# Designing a minibinder for an XRE-family helix-turn-helix domain

The target is the XRE-family helix-turn-helix domain of a DNA-binding transcriptional regulator from Bacillota.

Target sequence: MKANKLLDLREDKNLTQADIAKTLNVNQTTYSRYERGDINIPLDILIKMALFFNTSIDYILNLTNEKKPYKRKR

Starting binder: SEEREELLRRIRAAGERFDEYAENYRRKRGEISEEKRREAREYFDEAIDHHYEKIREHLGDDPEVRRALDRLKERIEEFFERN

Predicted complex (target, then binder):
């Protein structure tokens, strides 16, 4: 079982790791480690990812198969 | 049930994310922007609301799951009111 769904989410958007890293304002090497599950992803980065991919942190972290994001208050 | 166990895992994971956020906040007091603090609070509020909805939709009023969620909500609310 994969540690997260980031690879799948990124490939579904036809984006490179460099593209996502730029969007998240993180080093590409650091993003690559997030994607592989080599290091923990900080909460503020997880929030950005969830907003960008229009999903939930739980889906990103492979805690659920429910892709639908949390209902947003805005 | 499988849905019950998944929701308990998600609540526990959210608690762990909150604990890490709170620890980092204490270490970096004054260095965390108000915008990032609002983002974190909004995330936790949305996650909590989502999990309450899941309880109502799929588990009825399961007391163990609801109490776990109530305790997490109280921890988060107290933290953000104090900080």
């Amino acid at each position: 079982m994969k540690a997260n769904k980031l690879l799948d989410l990124r490939e579904d958007k036809n984006l490179t790791q460099a593209d996502i890293a730029k969007t998240l304002n993180v080093n590409q090497t650091t993003y690559s480690r997030y994607e592989r599950g080599d290091i923990n992803i900080p909460l503020d980065i997880l929030i950005k990812m969830a907003l960008f991919f229009n999903t939930s942190i739980d889906y990103i972290l492979n805690l659920t198969n429910e892709k639908k994001p949390y209902k947003r208050k805005r | 049930s499988e849905e019950r166990e998944e929701l308990l895992r998600r609540i526990r994971a959210a608690g762990e994310r909150f604990d890490e956020y709170a620890e980092n906040y204490r270490r970096k007091r004054g260095e965390i922007s108000e915008e990032k603090r609002r983002e974190a609070r909004e995330y936790f509020d949305e996650a909590i609301d989502h999990h309450y909805e899941k309880i109502r939709e799929h588990l009825g009023d399961d007391p163990e799951v609801r109490r776990a969620l109530d305790r997490l909500k109280e921890r988060i609310e107290e933290f953000f009111e104090r900080n």

All structures and binding outcomes here are computed predictions, not laboratory measurements.

## 1. What does Lys54Glu do in the binder's second helix?

Result: Predicted binding is much weaker. Lys54 forms a salt bridge with target Glu66, whereas glutamate puts like charges together, although it pairs with target Lys68. Binder Glu6 also loses target Thr64, so repulsion may be only part of the cost.

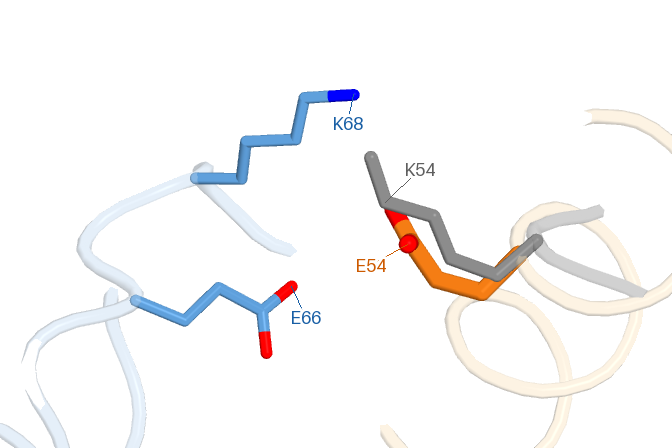
Lys54Glu near target Glu66 and Lys68 (blue), with the old side chain gray, the new one orange and the old binder overlaid on the new pose. Each close-up shows one of several predicted models, with close polar atoms joined by dashes; a bond that most other predictions lack is treated as absent in the text.

## 2. How does Glu6Leu fare in the first helix?

Result: This mutation is predicted to impair binding severely. Leucine cannot make Glu6's hydrogen bond to target Thr64. Nearby binder Arg10 also loses target Thr64 and Glu66, which probably adds to the damage.

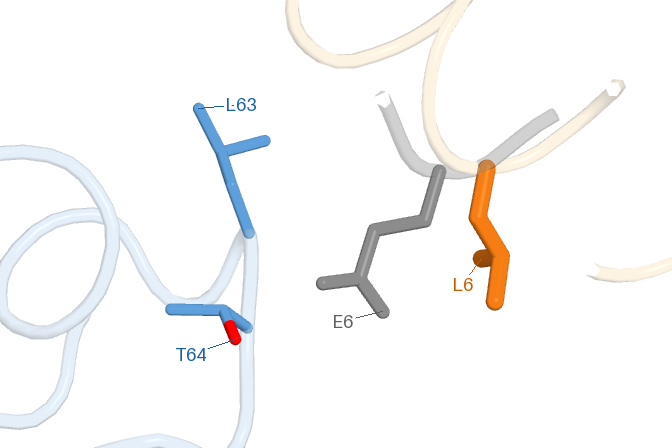
Glu6Leu beside target Leu63 and Thr64.

## 3. What follows from Lys36Tyr in the second helix?

Result: Predicted binding is stronger, and this variant becomes the current lead. A salt bridge to target Asp44 gives way to aromatic packing against it. The binder shifts, bringing its Glu20 against target Leu43 and its Glu35 to target Lys48, while its Arg10 leaves target Asp58. The benefit may reflect this whole rearrangement.

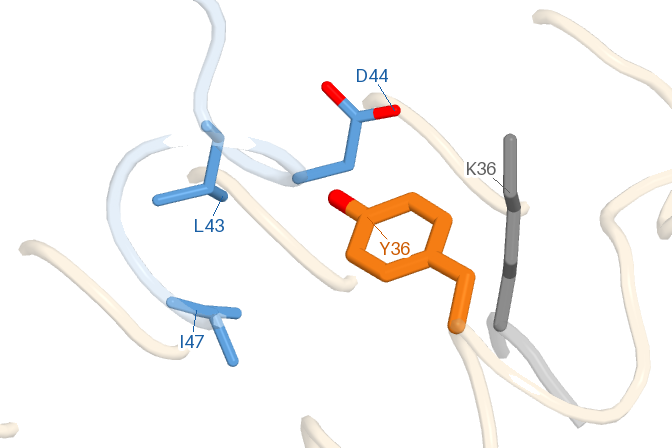
Lys36Tyr with target Leu43, Asp44 and Ile47.

## 4. What does Tyr21Arg do in the first helix?

Result: It is predicted to weaken binding sharply. Tyr21 only grazes target Leu43, yet with arginine the binder cannot be placed reliably. A charge may be unwelcome beside this hydrophobic surface.

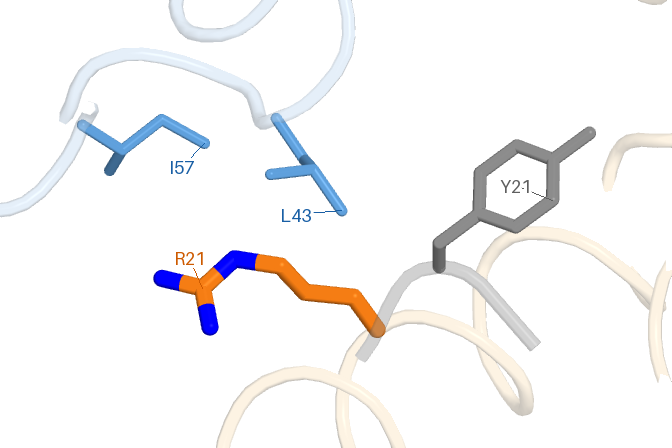
Tyr21Arg, overlaid on the earlier pose, near target Leu43 and Ile57.

## 5. How does Glu6Leu fare with binder Tyr36 present?

Result: Predicted binding is about the same, and Glu6 stays. The hydrogen bond to target Thr64 goes, but so does a close approach to the like-charged target Glu66. Binder Arg10 loses nothing this time, which may also explain the contrast with variant 2.

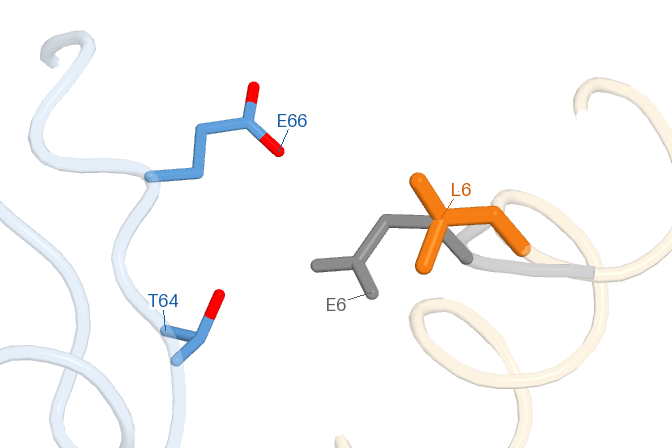
Glu6Leu near target Thr64 and Glu66.

## 6. What do Arg10Tyr, Ala13Asn and Lys54Glu do together?

Result: The combination is predicted to impair binding. In the first helix, Tyr10 and Asn13 form hydrogen bonds to target Thr64 and Asp58, respectively, but binder positions 10 and 54 both give up salt bridges to target Glu66. The exchange seems unfavorable, though no single mutation can be blamed.

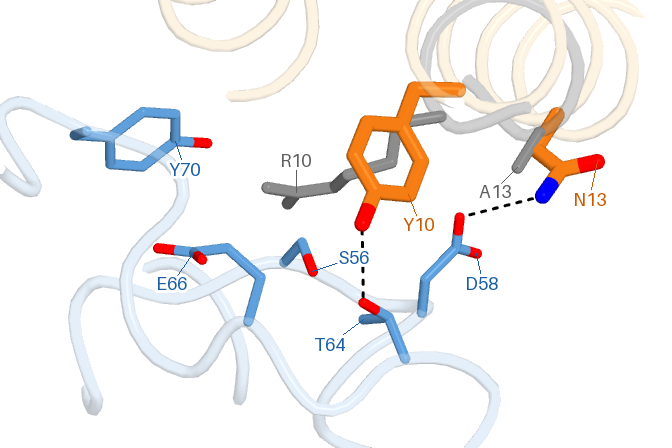
Arg10Tyr and Ala13Asn with target Asp58, Thr64 and Glu66.

## 7. What happens with Glu42Asp in the second helix?

Result: It is predicted to improve binding and joins the current lead. Glu42 touches target Leu51 and pairs with target Lys71; the shorter aspartate pairs with target Arg74 instead. The pose shifts again, and binder Arg10 regains target Asp58 as the contacts that binder Glu20 and Glu35 gained in variant 3 disappear. Side-chain length appears to influence how the whole binder sits.

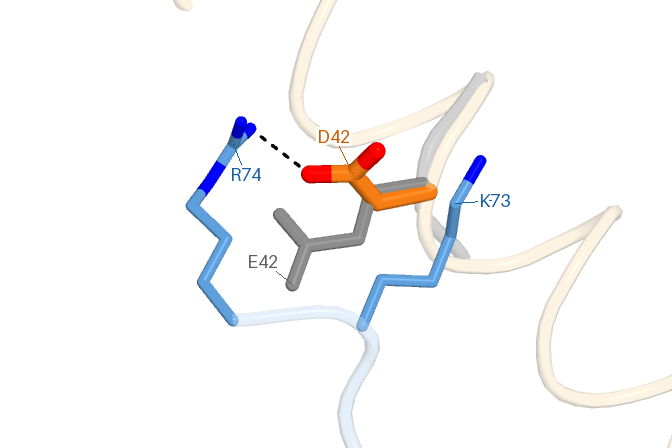
Glu42Asp near target Lys73 and Arg74, with the old binder overlaid on the new pose.

## 8. How do Arg10Met, Asp45Glu and His51Tyr fare together?

Result: Predicted binding is stronger, and all three enter the current lead. Met10 keeps Arg10's packing against target Asp58 and Thr64 without its salt bridges or hydrogen bond. In the second helix, Glu45 largely withdraws from target Lys73, while Tyr51 turns a marginal contact with target Asp58 into packing and a hydrogen bond. This variant alone cannot apportion the credit.

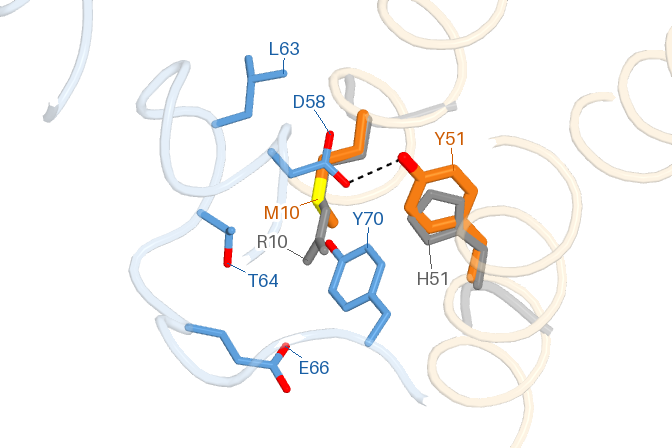
Arg10Met and His51Tyr with target Asp58, Thr64, Glu66 and Tyr70.

## 9. What comes of Arg17Asn, Tyr21Thr and Glu39Tyr?

Result: Predicted binding is far weaker, with no dependable model of the complex. In the current lead, Arg17 lies against target Ile57 and pairs with target Asp58, while Tyr21 and Glu39 cover target Leu43 and Ile47, respectively. The shorter first-helix residues may fall short of their partners, but their effects cannot be separated from Tyr39's.

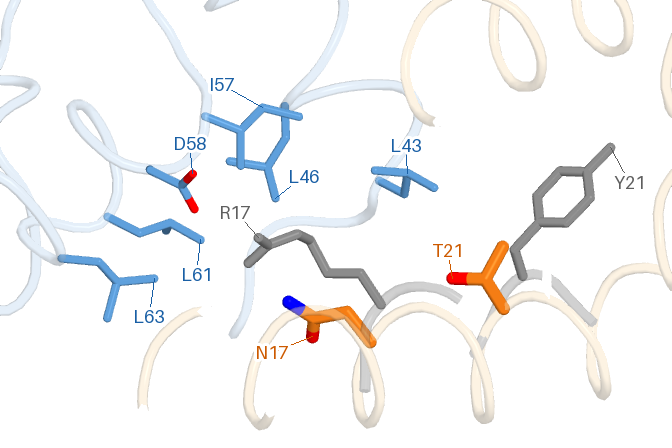
Arg17Asn and Tyr21Thr, overlaid on the earlier pose, near target Leu43, Ile57 and Asp58.

## 10. What does the reversal Tyr51His do?

Result: It is predicted to weaken binding, so Tyr51 stays. Histidine only brushes target Asp58 and Tyr70, and binder His50 loses its hydrogen bond to target Glu66. This isolates a contribution from Tyr51, probably because its longer reach lets the hydroxyl meet the target's Asp58 carboxylate.

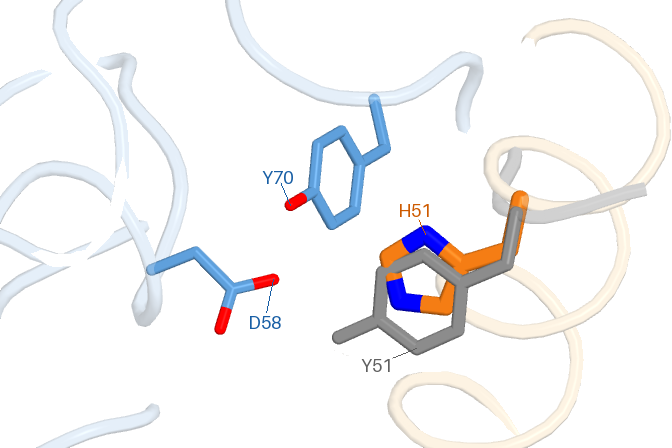
Tyr51His beside target Asp58 and Tyr70.

## 11. How does Phe44Ile fare in the second helix?

Result: Predicted binding is much weaker. Both side chains rest against target Leu43, but with isoleucine, binder Arg17 loses target Ile57 and Asp58, and binder Met10 loses target Thr64. Although binder Tyr43 gains contacts, swapping a flat ring for a branched side chain seems to unseat the first helix.

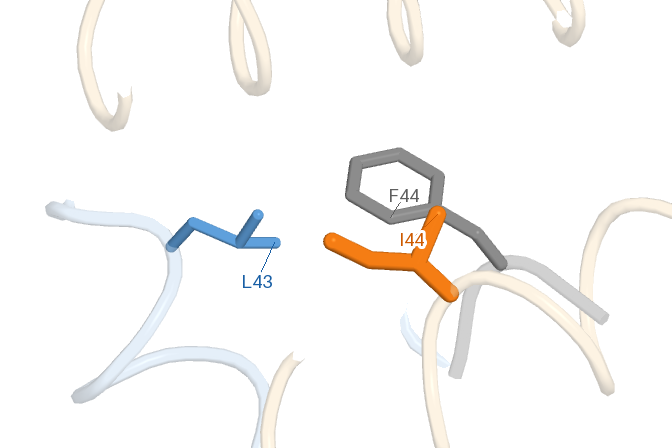
Phe44Ile against target Leu43.

## 12. What follows from Glu46Asp in the second helix?

Result: Predicted binding is essentially unchanged, and Glu46 stays. Aspartate keeps the hydrogen bond to the backbone of target Lys73. It gives up packing against target Arg72 and Lys73, a loss perhaps offset by a new salt bridge to target Arg74.

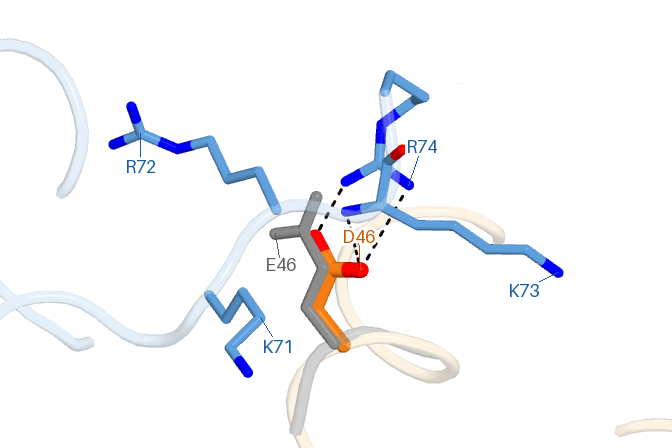
Glu46Asp alongside target Lys71, Arg72, Lys73 and Arg74.

## 13. What do Ala40Arg, Glu46Lys and Asp49Asn do in the second helix?

Result: Together they are predicted to impair binding greatly, leaving the binder's placement uncertain. Two acids that engage the target's basic tail around Lys73 are gone, and a bulky arginine replaces an alanine near target Ile47. Repulsion and crowding are both plausible, but neither is isolated.

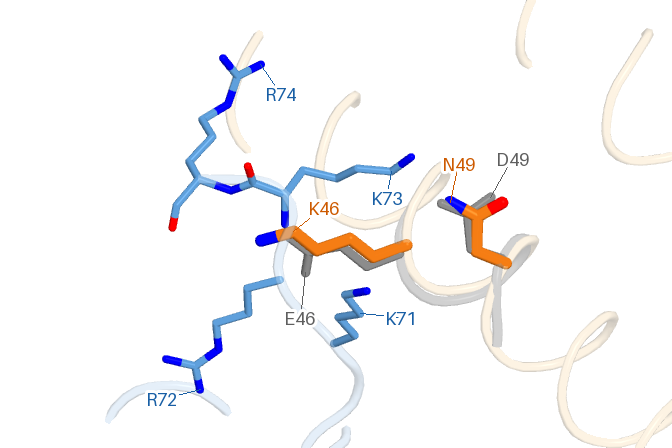
Glu46Lys and Asp49Asn, overlaid on the earlier pose, near target Lys71 through Arg74.

## 14. What happens with Glu6Asp?

Result: Predicted binding holds about level, and Glu6 is retained. The shorter acid loses its hold on target Thr64, while binder Tyr36 gains a hydrogen bond to the backbone of target Asp44, possibly compensating.

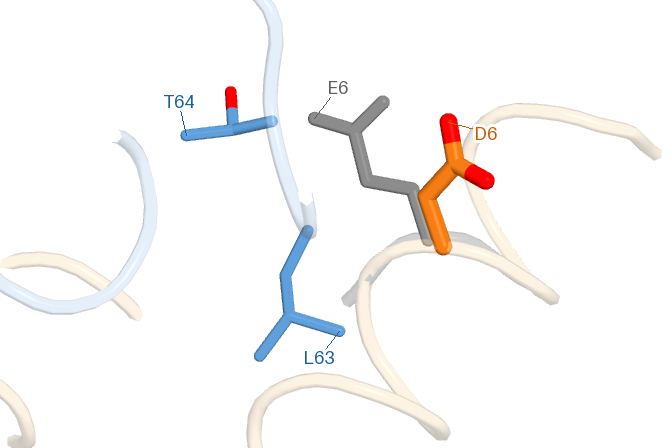
Glu6Asp near target Leu63 and Thr64.

## 15. What does Ala13Gln do in the first helix?

Result: Predicted binding is similar, so Ala13 stays. Glutamine settles against target Leu63, which alanine hardly reaches. The contacts do not explain why this brings no gain.

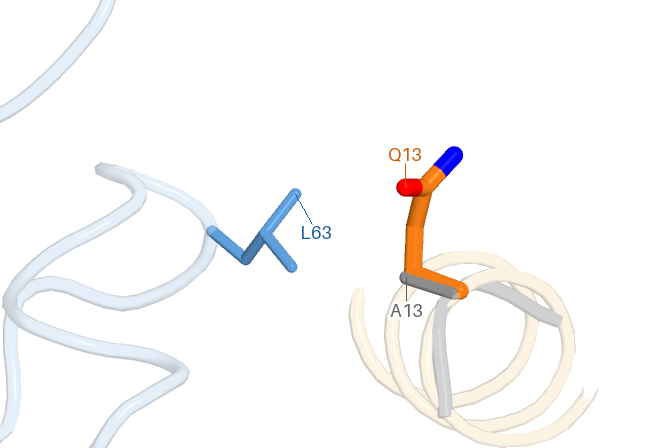
Ala13Gln beside target Leu63.

## 16. How does Lys54Ile fare?

Result: There is no clear change in predicted binding, and the current lead stands. Target Glu66 loses both its salt bridge to binder Lys54 and its hydrogen bond to binder His50. A new hydrogen bond from binder Tyr36 to the backbone of target Asp44 may offset this.

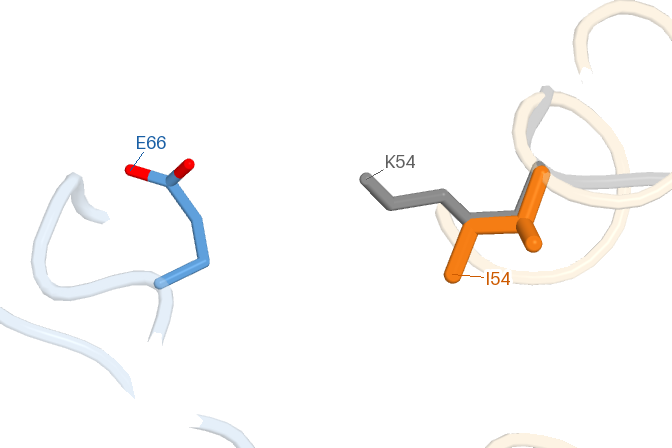
Lys54Ile near target Glu66.

## 17. What does Lys54Glu do in the current lead?

Result: Predicted binding is about the same, and Lys54 stays. The contacts change as with isoleucine. Unlike in variant 1, Glu54 does not sit close to target Glu66 and binder Glu6 keeps its contacts, suggesting that the cost of this charge reversal depends on the surrounding design.

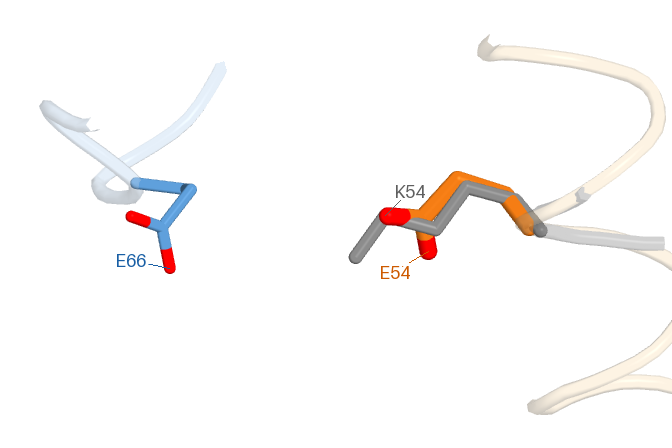
Lys54Glu with target Glu66.

## 18. What follows from His50Gln in the second helix?

Result: Predicted binding hardly moves, and His50 is kept. Glutamine preserves packing against target Tyr70 but drops the hydrogen bond to target Glu66. That bond appears dispensable here, where binder Tyr36 again reaches the backbone of target Asp44.

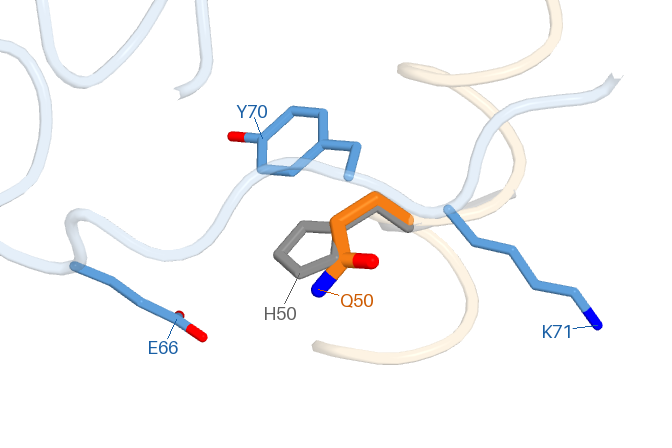
His50Gln with target Glu66, Tyr70 and Lys71.

## 19. What happens with Glu39Leu in the second helix?

Result: Predicted binding is comparable, so Glu39 remains. Either side chain lies against target Ile47, suggesting that this contact relies on hydrocarbon packing more than charge.

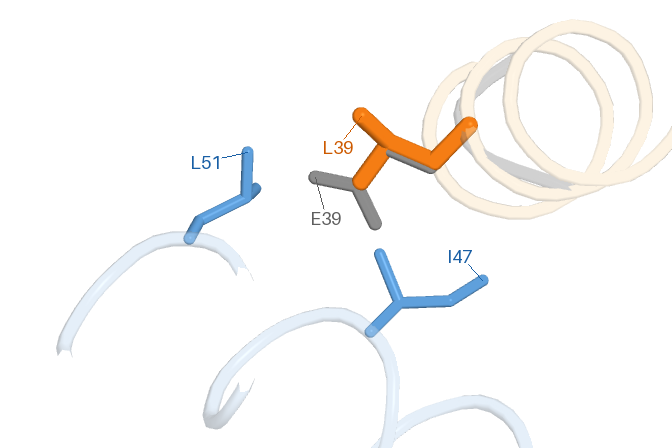
Glu39Leu near target Ile47 and Leu51.

## What the target wants from a binder

The best design overall is variant 8, carrying Arg10Met, Lys36Tyr, Glu42Asp, Asp45Glu and His51Tyr. Its interface is modelled with confidence, and its predicted binding is much stronger than the starting binder's.

Final binder: SEEREELLRMIRAAGERFDEYAENYRRKRGEISEEYRREARDYFEEAIDHYYEKIREHLGDDPEVRRALDRLKERIEEFFERN

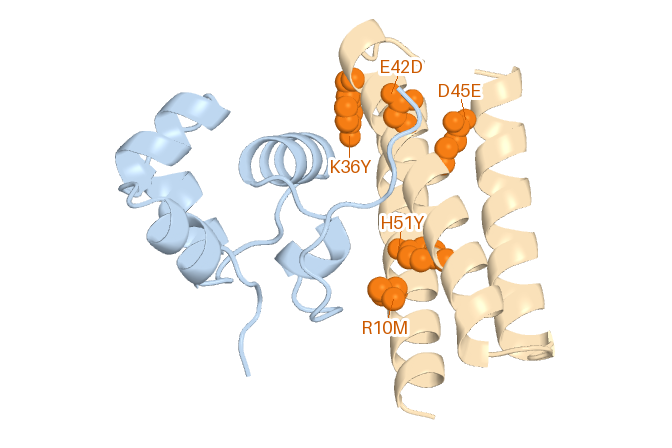
The final complex, with the target pale blue, the binder pale orange and the mutated side chains as orange spheres.

The predictions favor aromatic residues around the target's hydrophobic Leu43, Ile47 and Ile57: binder Tyr21, Phe44 and Tyr43, though the last is never varied. Beside them, binder Tyr36 is preferred over lysine against target Asp44. At target Asp58, they favor the hydrogen bond and packing of binder Tyr51, accompanied by Arg17 and Met10, neither tested alone.

Facing the target's basic tail, they favor acids on the binder: aspartate at 42, either acid at 46 and probably Asp49. Binder positions 6, 13, 39, 50 and 54 tolerate the single mutations tried in the final design, although 6 and 54 are sensitive in the starting one.

The predictions argue against arginine at binder position 21, isoleucine at 44 and histidine at 51, and against combinations that shorten residues 17 and 21 or make the second helix more positive opposite the target's tail.